User: The target is a DUF3052 domain-containing protein from unclassified Betaproteobacteria.
Target sequence: MRVLALNPPAHFRALLADAPADLVWLARVAPFDCAVAFADSAKELRAIFTKLEPKLTQDGMIWIAWPKKAAATKTDLHENLVRDIGLDADLVDIKVCAIDSTWSGLKFVRRVRDRVKS
Starting antibody Fv, heavy chain (H:) then light chain (L:), each numbered sequentially: VH: QVQLQQSGPELVRPGVSVKISCKGSGYILSKGGIHWVKQSHAESLEWIGVIYPRVGRTNYNQKFKDKATMTVDISSSTAYLELARLTSEDSAIYYCARLISPLTDEDYWGQGTLVTVSS VL: DIVMTQTPKFLLVSAGDKVTITCKASQSVGKFVTWYQQKPGQSPKLLIYYASERYAGVPDRFTGSGYGTDFTFTISTVQAEDLAVYFCQQYWSSPHTFGGGTKVEIK

The two are predicted to dock like this:
Amino acid sequence: MRVLALNPPAHFRALLADAPADLVWLARVAPFDCAVAFADSAKELRAIFTKLEPKLTQDGMIWIAWPKKAAATKTDLHENLVRDIGLDADLVDIKVCAIDSTWSGLKFVRRVRDRVKS
Amino acid sequence: QVQLQQSGPELVRPGVSVKISCKGSGYILSKGGIHWVKQSHAESLEWIGVIYPRVGRTNYNQKFKDKATMTVDISSSTAYLELARLTSEDSAIYYCARLISPLTDEDYWGQGTLVTVSS
Amino acid sequence: DIVMTQTPKFLLVSAGDKVTITCKASQSVGKFVTWYQQKPGQSPKLLIYYASERYAGVPDRFTGSGYGTDFTFTISTVQAEDLAVYFCQQYWSSPHTFGGGTKVEIK
């Protein structure tokens, strides 16, 4: 699995302490199976989707992380806005969760009928 | 050059339903959302909702949830708004539109469809 | 629902006058405000988005500003062709909501 991290907080690897050792971490944007992208503004999130969606593999996923309301980082993002932006990028949200005490996350995938078949 | 062309005016009796079409040129109905907006008079615009053709999702203004049904036919590049059990309060101009969003920089509207509900 | 309170409801001005229209949101919408112009018999046309960004082809006399709850739209030197109803709209939260409109008439 090729994994891409965009704008990760300083402790990102610590948050993934249980991550499988066989993950391939990409140093730059290339076709990927999984991305975790951290955004603290809608402007930044727009740039993330524009950059990542064309490189997402058919069965891949994009996790968007944004600051919780209680976090010190101020944001103009909230769950429904993140969802709406992803839908405008033709991606479907399938899971919401807290990533940790400061970050919320939303998982986006391609709709099954829109995936290219071999 | 993208345009939204709506079906013509409707004069209908109370209690029936009407289905308004919105035909897009090119790729617009396969990308992002198509919005519907009601204009009851010159100074009253109300957002009905949005339909996302590629992902098959809808988001309705709760006020219109039991009144309006949005659908899309991607093969004909046509979006539809169906209004059920019409009353005089449903008399309005109905627009389909591509609206600006945090992701998209495009905004363009159909010409509007006048629906008149007569007694 | 986020209520957009738009004032004034009506302006009668002379060509060359400055027009100022305000919208107040019932809660913060960040910068996610648009301003639309609707001339008689026409569909709404976008002038300003993201509170202050002019849409393509929009003349410099149209400006917008604001953040959070307080938003201002200005026509610096109004022209006869600016006769229209103007609407603010927030697109931060569903349902997206419009202001009550401002009718601008030119003497």
All structures and outcomes discussed here are computed predictions; none has been measured in a laboratory.
The first trial makes one change, H:Y52K in CDR-H2. What does the tyrosine do, and how does lysine fare?

Model: H:Tyr52 lays its aromatic ring against target Leu87 and Asp88. With lysine there, the antibody is far less likely to bind, by the model, so the template stays as it is. The model finds no placement of H:Lys52 that it trusts, so there are no new contacts to read. Lysine's positive charge might seem welcome beside an aspartate, but the change also removes the ring that covers Leu87. That loss is the likelier problem, though this is an inference.

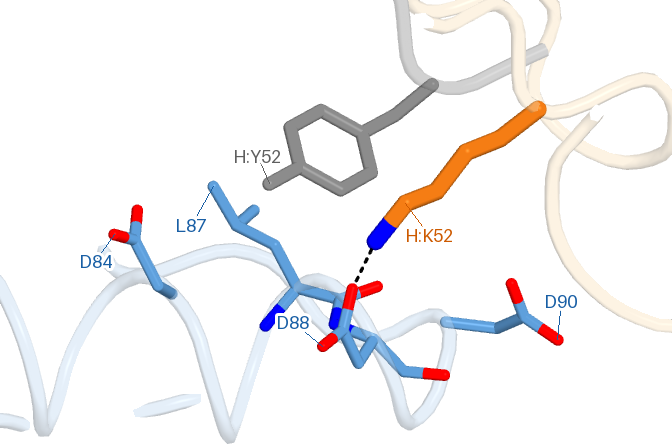
H:Y52K in close-up, with the old side chain in gray, the new one in orange and target residues Asp84, Leu87, Asp88 and Asp90 in blue. Dashes in these pictures mark polar contacts in a single prediction; the text counts only contacts that most of the models share.

User: The second trial pairs two changes, H:P53Y in CDR-H2 and L:Y50L in CDR-L2. What were those residues doing?

Model: Very little at the interface. H:Pro53 has no lasting contact with the target, and L:Tyr50 only grazes target Asp76. Even so, the pair is expected to hurt badly, and the template is kept. Neither new side chain gets a reliable modelled position. The lost contacts are too small to account for so large a drop, and because the changes came together, neither can be singled out as the cause.

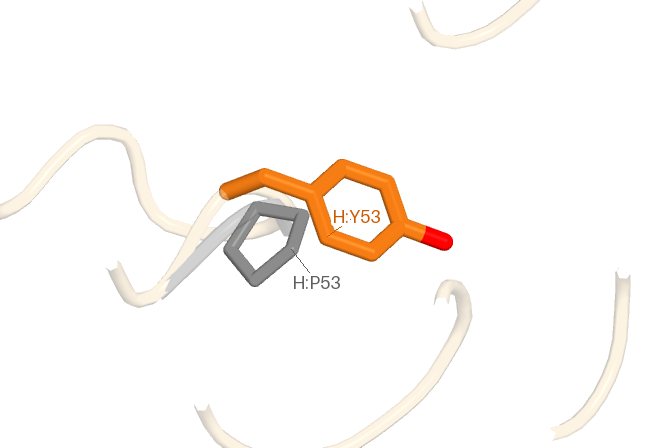
H:P53Y in close-up, where no target residue lies near enough to be drawn.

User: Trial three returns to CDR-H2 with H:Y52E. The template still has tyrosine there, against target Leu87 and Asp88. What does glutamate do?

Model: Predicted affinity is far lower, and the tyrosine stays. Again the model offers no dependable pose for the new residue. Glutamate brings a negative charge close to Asp88, which should repel it, but lysine has the opposite charge and did just as badly. What the two replacements share is the loss of the aromatic ring, so that remains the simplest explanation for both.

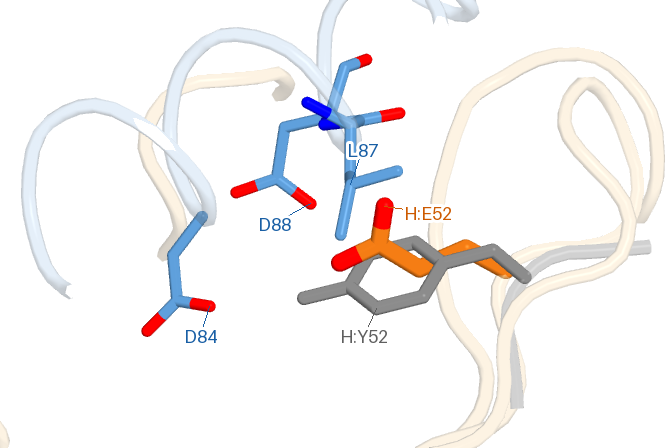
H:Y52E laid onto the earlier design's pose, with target residues Asp84, Leu87 and Asp88.

User: Trial four moves to CDR-H3 with H:S101T, which adds one methyl group. What is the serine's role?

Model: H:Ser101 hydrogen-bonds to target Asp88. With threonine, the modelled interaction gets stronger, and H:S101T joins the template. H:Thr101 keeps the hydrogen bond and also packs against Asp88, while nearby H:Thr104 now packs on the same aspartate. A likely reason is that threonine retains the hydroxyl group and adds a little surface for contact.

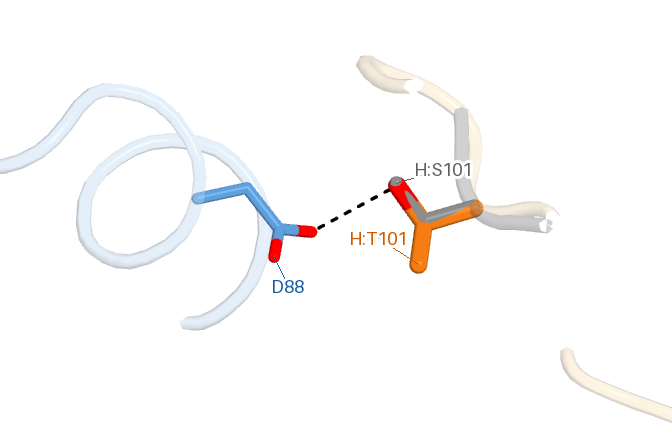
H:S101T in close-up beside target residue Asp88.

User: Trial five, on that updated template, is H:R54T in CDR-H2. What would the arginine be giving up?

Model: H:Arg54 packs on target Asp90 and forms a salt bridge with it. Replacing it with threonine makes the antibody far less likely to bind, by the model, and the arginine is retained. No trustworthy pose emerges for H:Thr54. Threonine is shorter and uncharged, so it cannot form the salt bridge, which probably explains much of the loss.

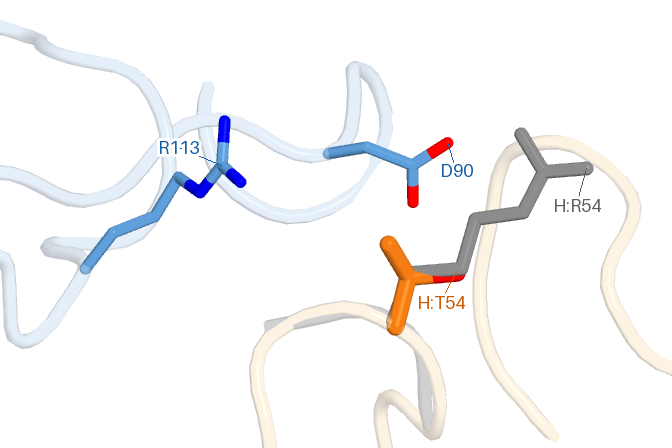
H:R54T in close-up, with target residues Asp90 and Arg113.

User: Trial six makes two changes in CDR-H3, H:L103Q and H:D105A. What do the leucine and aspartate contribute?

Model: H:Leu103 packs on target Arg46, Ile85, Asp88 and Ala89, and its backbone hydrogen-bonds to Arg46. H:Asp105 forms a salt bridge with that same arginine. Together the changes are expected to hurt severely, and the template does not move. Neither new residue is placed with confidence. Glutamine puts a polar group where a greasy side chain had been, and alanine cannot form a salt bridge. Either could be costly, but this trial cannot divide the blame.

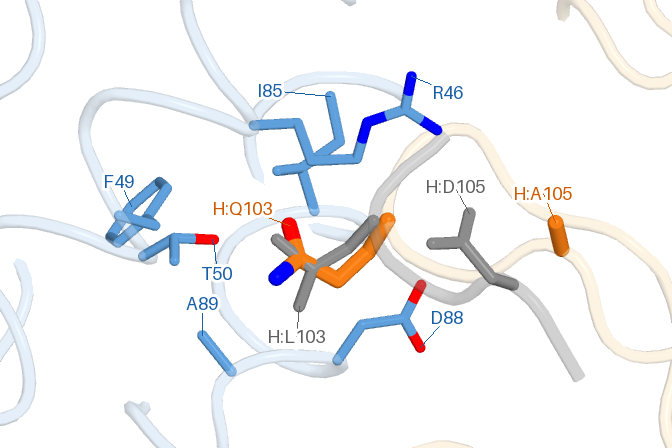
H:L103Q and H:D105A in close-up, with target residues Arg46, Phe49, Thr50, Ile85, Asp88 and Ala89.

User: Trial seven tests H:R54E. The arginine pairs with target Asp90, so how does a side chain of opposite charge do?

Model: The modelled interaction gets much weaker, and H:Arg54 stays. Glutamate has no dependable modelled position either. It would set a negative charge near a negative aspartate, so repulsion is likely to add to the lost salt bridge. Taken with H:R54T, this suggests that the positive charge matters here: the neutral replacement and the negative one both fail by a wide margin in the predictions.

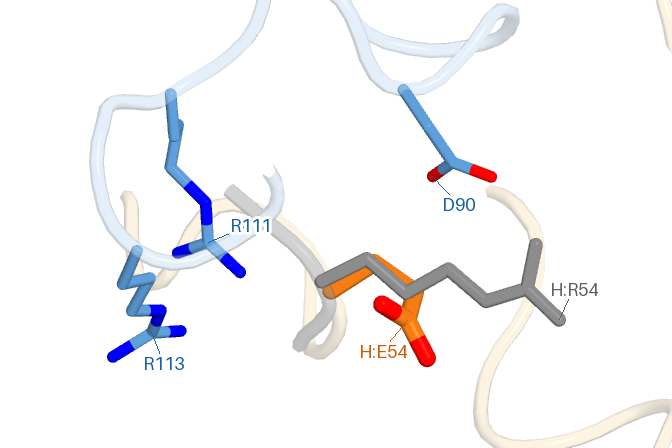
H:R54E in close-up, with target residues Asp90, Arg111 and Arg113.

User: Trial eight goes back to position 103 in CDR-H3 with H:L103M, swapping one hydrophobic side chain for another. Does the leucine still make the same contacts?

Model: Yes, it packs on target Arg46, Ile85, Asp88 and Ala89, with its backbone hydrogen-bonded to Arg46. With methionine, predicted affinity is higher, and H:L103M is carried forward beside H:S101T. H:Met103 keeps all of those contacts and adds packing on target Phe49. Its longer, flexible, still hydrophobic side chain probably suits this pocket a little better.

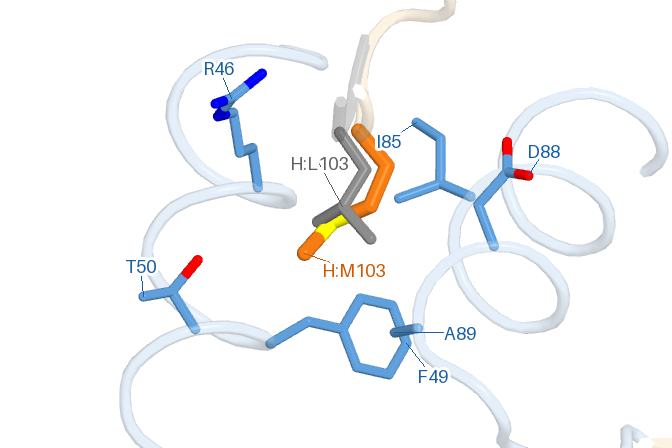
H:L103M in close-up, with target residues Arg46, Phe49, Thr50, Ile85, Asp88 and Ala89.

User: Trial nine is H:T101Y, on the template that now has threonine at 101 and methionine at 103. What happens when that small residue becomes a large aromatic one?

Model: H:Thr101 hydrogen-bonds to target Asp88 and packs on it. Tyrosine leaves the antibody far less likely to bind, by the model, so threonine stays. H:Tyr101 only skims Asp88, and the hydrogen bond is gone. Its neighbours shift too: H:Arg57 loses a side-chain hydrogen bond to the backbone of target Asp93, and H:Thr104 stops packing on Asp88. There are some gains, including a backbone hydrogen bond from H:Thr104 to target Arg46, but they do not make up the difference. Tyrosine's bulk probably does not fit where threonine sits.

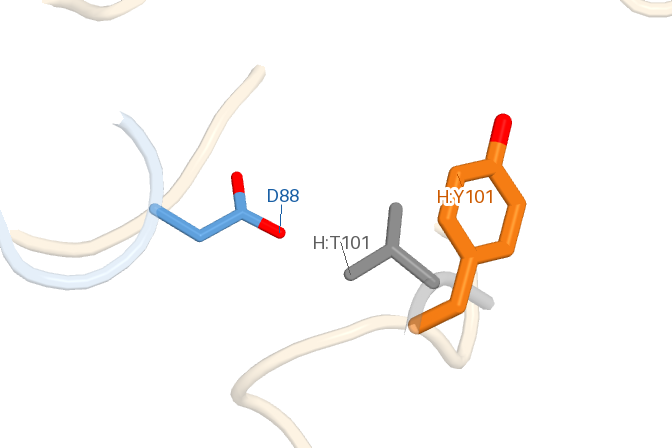
H:T101Y in close-up beside target residue Asp88.

User: Trial ten turns to the light chain with L:S93T in CDR-L3. What does that serine touch?

Model: Only the edge of target His78, and lightly. The change leaves predicted affinity about level, so the template keeps serine. L:Thr93 touches His78 just as lightly. Two small hydroxyl-bearing side chains at the rim of the interface would be expected to behave alike.

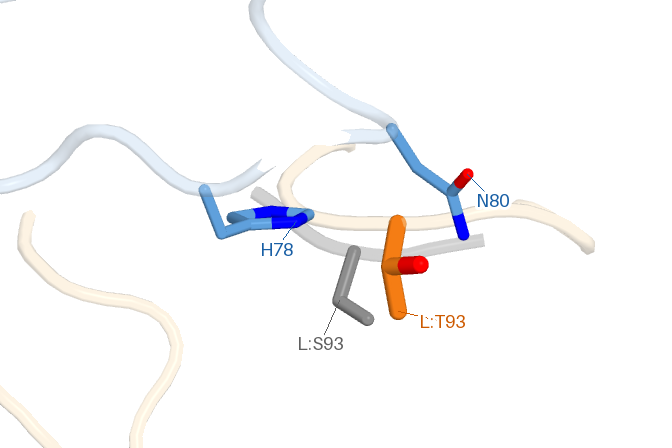
L:S93T in close-up, with target residues His78 and Asn80.

User: Trial eleven combines H:S30T in CDR-H1 with H:T101Y in CDR-H3. Where does H:Ser30 sit relative to the target?

Model: It lies next to target Asp90 with only a glancing contact, while H:Thr101 has its hydrogen bond and packing on Asp88. The pair is expected to hurt badly, and both original residues remain. H:Thr30 touches Asp90 no more firmly than serine did, and H:Tyr101 again loses the hydrogen bond to Asp88. Since H:T101Y did similar damage alone, it may well account for most of this result. Whether H:S30T has any effect of its own stays hidden.

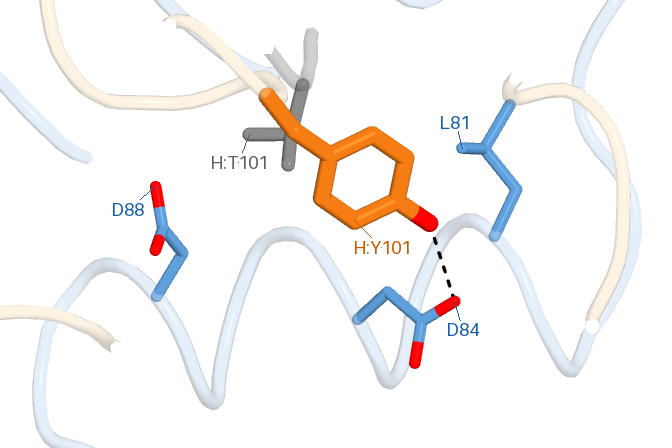
H:T101Y, from the trial that also carries H:S30T, in close-up with target residues Leu81, Asp84 and Asp88.

User: Trial twelve places two tyrosines in CDR-H3, H:T101Y and H:T104Y. What does H:Thr104 contribute in the template?

Model: It packs on target Asp88, next to the contacts that H:Thr101 makes with the same residue. With both changes, the modelled interaction gets far weaker, and the threonines stay. This time neither tyrosine settles into a pose worth trusting. Crowding by two large rings is a reasonable guess. H:T101Y is already harmful alone in the predictions, so the trial says little about H:T104Y itself.

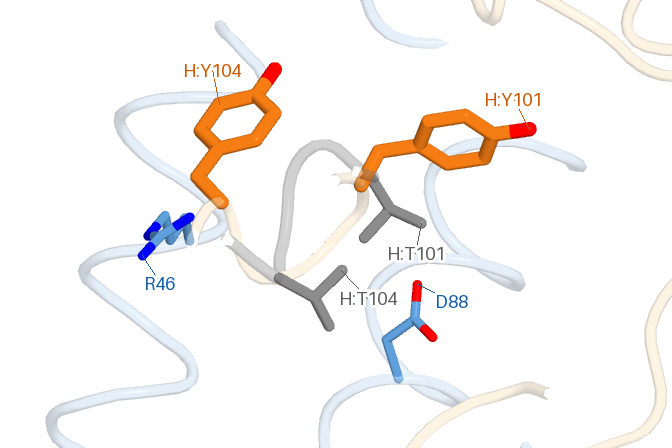
H:T101Y and H:T104Y laid onto the earlier design's pose, with target residues Arg46 and Asp88.

User: Trial thirteen joins H:T104N in CDR-H3 with L:Y50W in CDR-L2. What do the two original residues offer here?

Model: H:Thr104 packs on target Asp88, while L:Tyr50 has no lasting contact in this template. The pair is expected to help, and both changes are carried forward. The direct contacts are modest: H:Asn104 merely brushes target Arg46, and L:Trp50 brushes Ala42. Elsewhere, the backbone of H:Gly33 gains a hydrogen bond to Asp88, and H:Pro102 packs on Ala42 instead of Leu81. These shifts may contribute, but they do not clearly explain the improvement, and nothing here separates one change from the other.

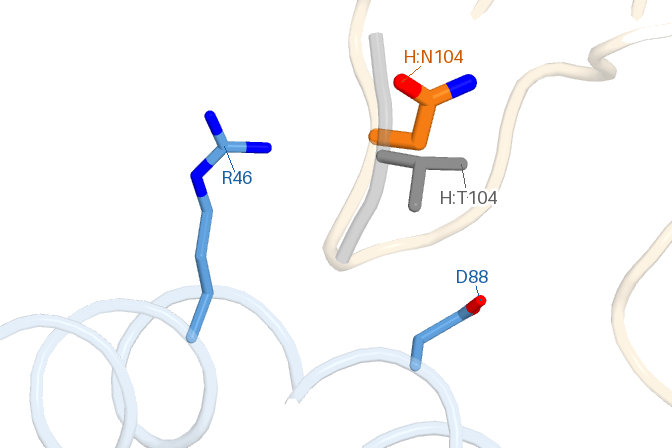
H:T104N in close-up, with target residues Arg46 and Asp88.

User: Trial fourteen repeats H:Y52K, now on a template with H:Thr101, H:Met103, H:Asn104 and L:Trp50. Does the tyrosine still have its old role?

Model: It does, packing on target Leu87 and Asp88. Lysine again makes the antibody far less likely to bind, by the model, and the template keeps its tyrosine. As before, the new side chain has no reliable placement. The improvements elsewhere do not compensate for the change, which fits the idea that an aromatic ring is needed at this position.

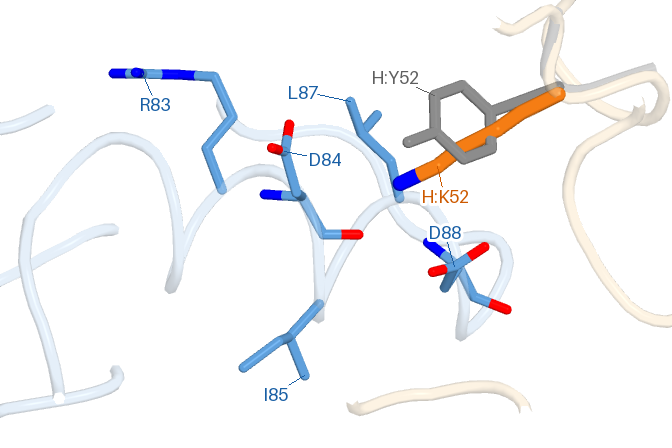
H:Y52K laid onto the earlier design's pose, with target residues Arg83, Asp84, Ile85, Leu87 and Asp88.

User: Trial fifteen is L:S93N in CDR-L3, at the serine that lightly touches target His78. Does a larger polar side chain matter?

Model: Hardly: the prediction is about even with the template, so serine stays. L:Asn93 does pack on His78 where serine only touched it, yet that extra contact brings no clear predicted gain. The contacts alone do not say why.

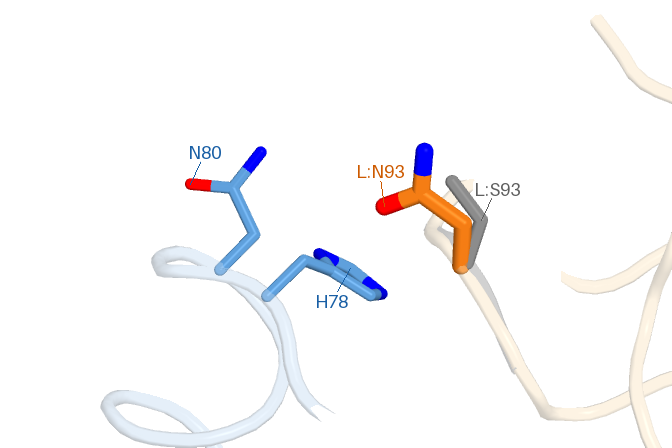
L:S93N in close-up, with target residues His78 and Asn80.

User: That is the last trial. Which design stands as the best?

Model: It is the template from trial thirteen, carrying H:S101T, H:L103M, H:T104N and L:Y50W. Its predicted affinity is far higher than that of the starting antibody, though confidence in the modelled interface is only moderate.
Final design: VH: QVQLQQSGPELVRPGVSVKISCKGSGYILSKGGIHWVKQSHAESLEWIGVIYPRVGRTNYNQKFKDKATMTVDISSSTAYLELARLTSEDSAIYYCARLITPMNDEDYWGQGTLVTVSS VL: DIVMTQTPKFLLVSAGDKVTITCKASQSVGKFVTWYQQKPGQSPKLLIYWASERYAGVPDRFTGSGYGTDFTFTISTVQAEDLAVYFCQQYWSSPHTFGGGTKVEIK

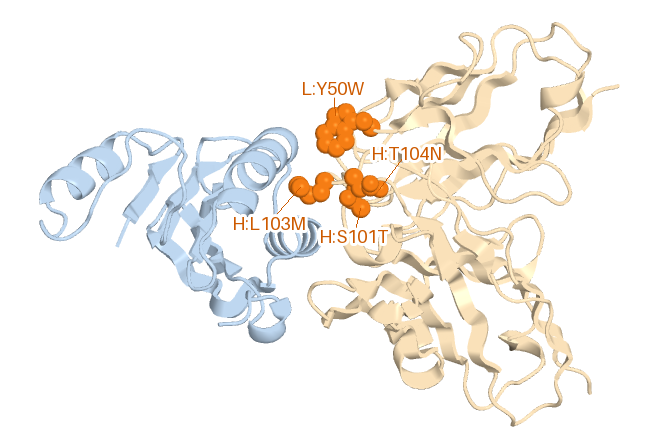
The whole final complex, with the target in pale blue, the antibody in pale orange and the side chains that differ from the start as orange spheres.

User: What, then, does this target want from a binder?

Model: The predictions favor a heavy chain that matches a surface mixing acidic and greasy residues. In CDR-H2, position 52 needs an aromatic ring over target Leu87 and Asp88; both charged replacements fail. Position 54 needs a positive charge facing Asp90, so neutral threonine and negative glutamate are to be avoided. H:Arg57, which forms a salt bridge with Asp93, and H:Val55, which packs on Asp90, Leu91 and Val92, also look important, but no trial changes them.

In CDR-H3, position 101 favors a small side chain with a hydroxyl group, close to Asp88. Threonine is predicted to beat serine, and tyrosine does badly in every trial that includes it. Position 103 favors a flexible hydrophobic side chain reaching Phe49, Ile85 and Ala89. Glutamine there appears risky, though it was tried only alongside the loss of H:Asp105, whose negative charge pairs with Arg46 and is worth keeping.

On the light chain, L:Phe32 packs on Ala42, Asp76 and Leu81, and L:Trp92 holds Asp76 and His78. Both look useful but are untested. Position 93 tolerates small polar residues without clear gain. Asparagine at H:104 and tryptophan at L:50 are favored only as a pair, and the poor result for H:P53Y with L:Y50L remains unassigned.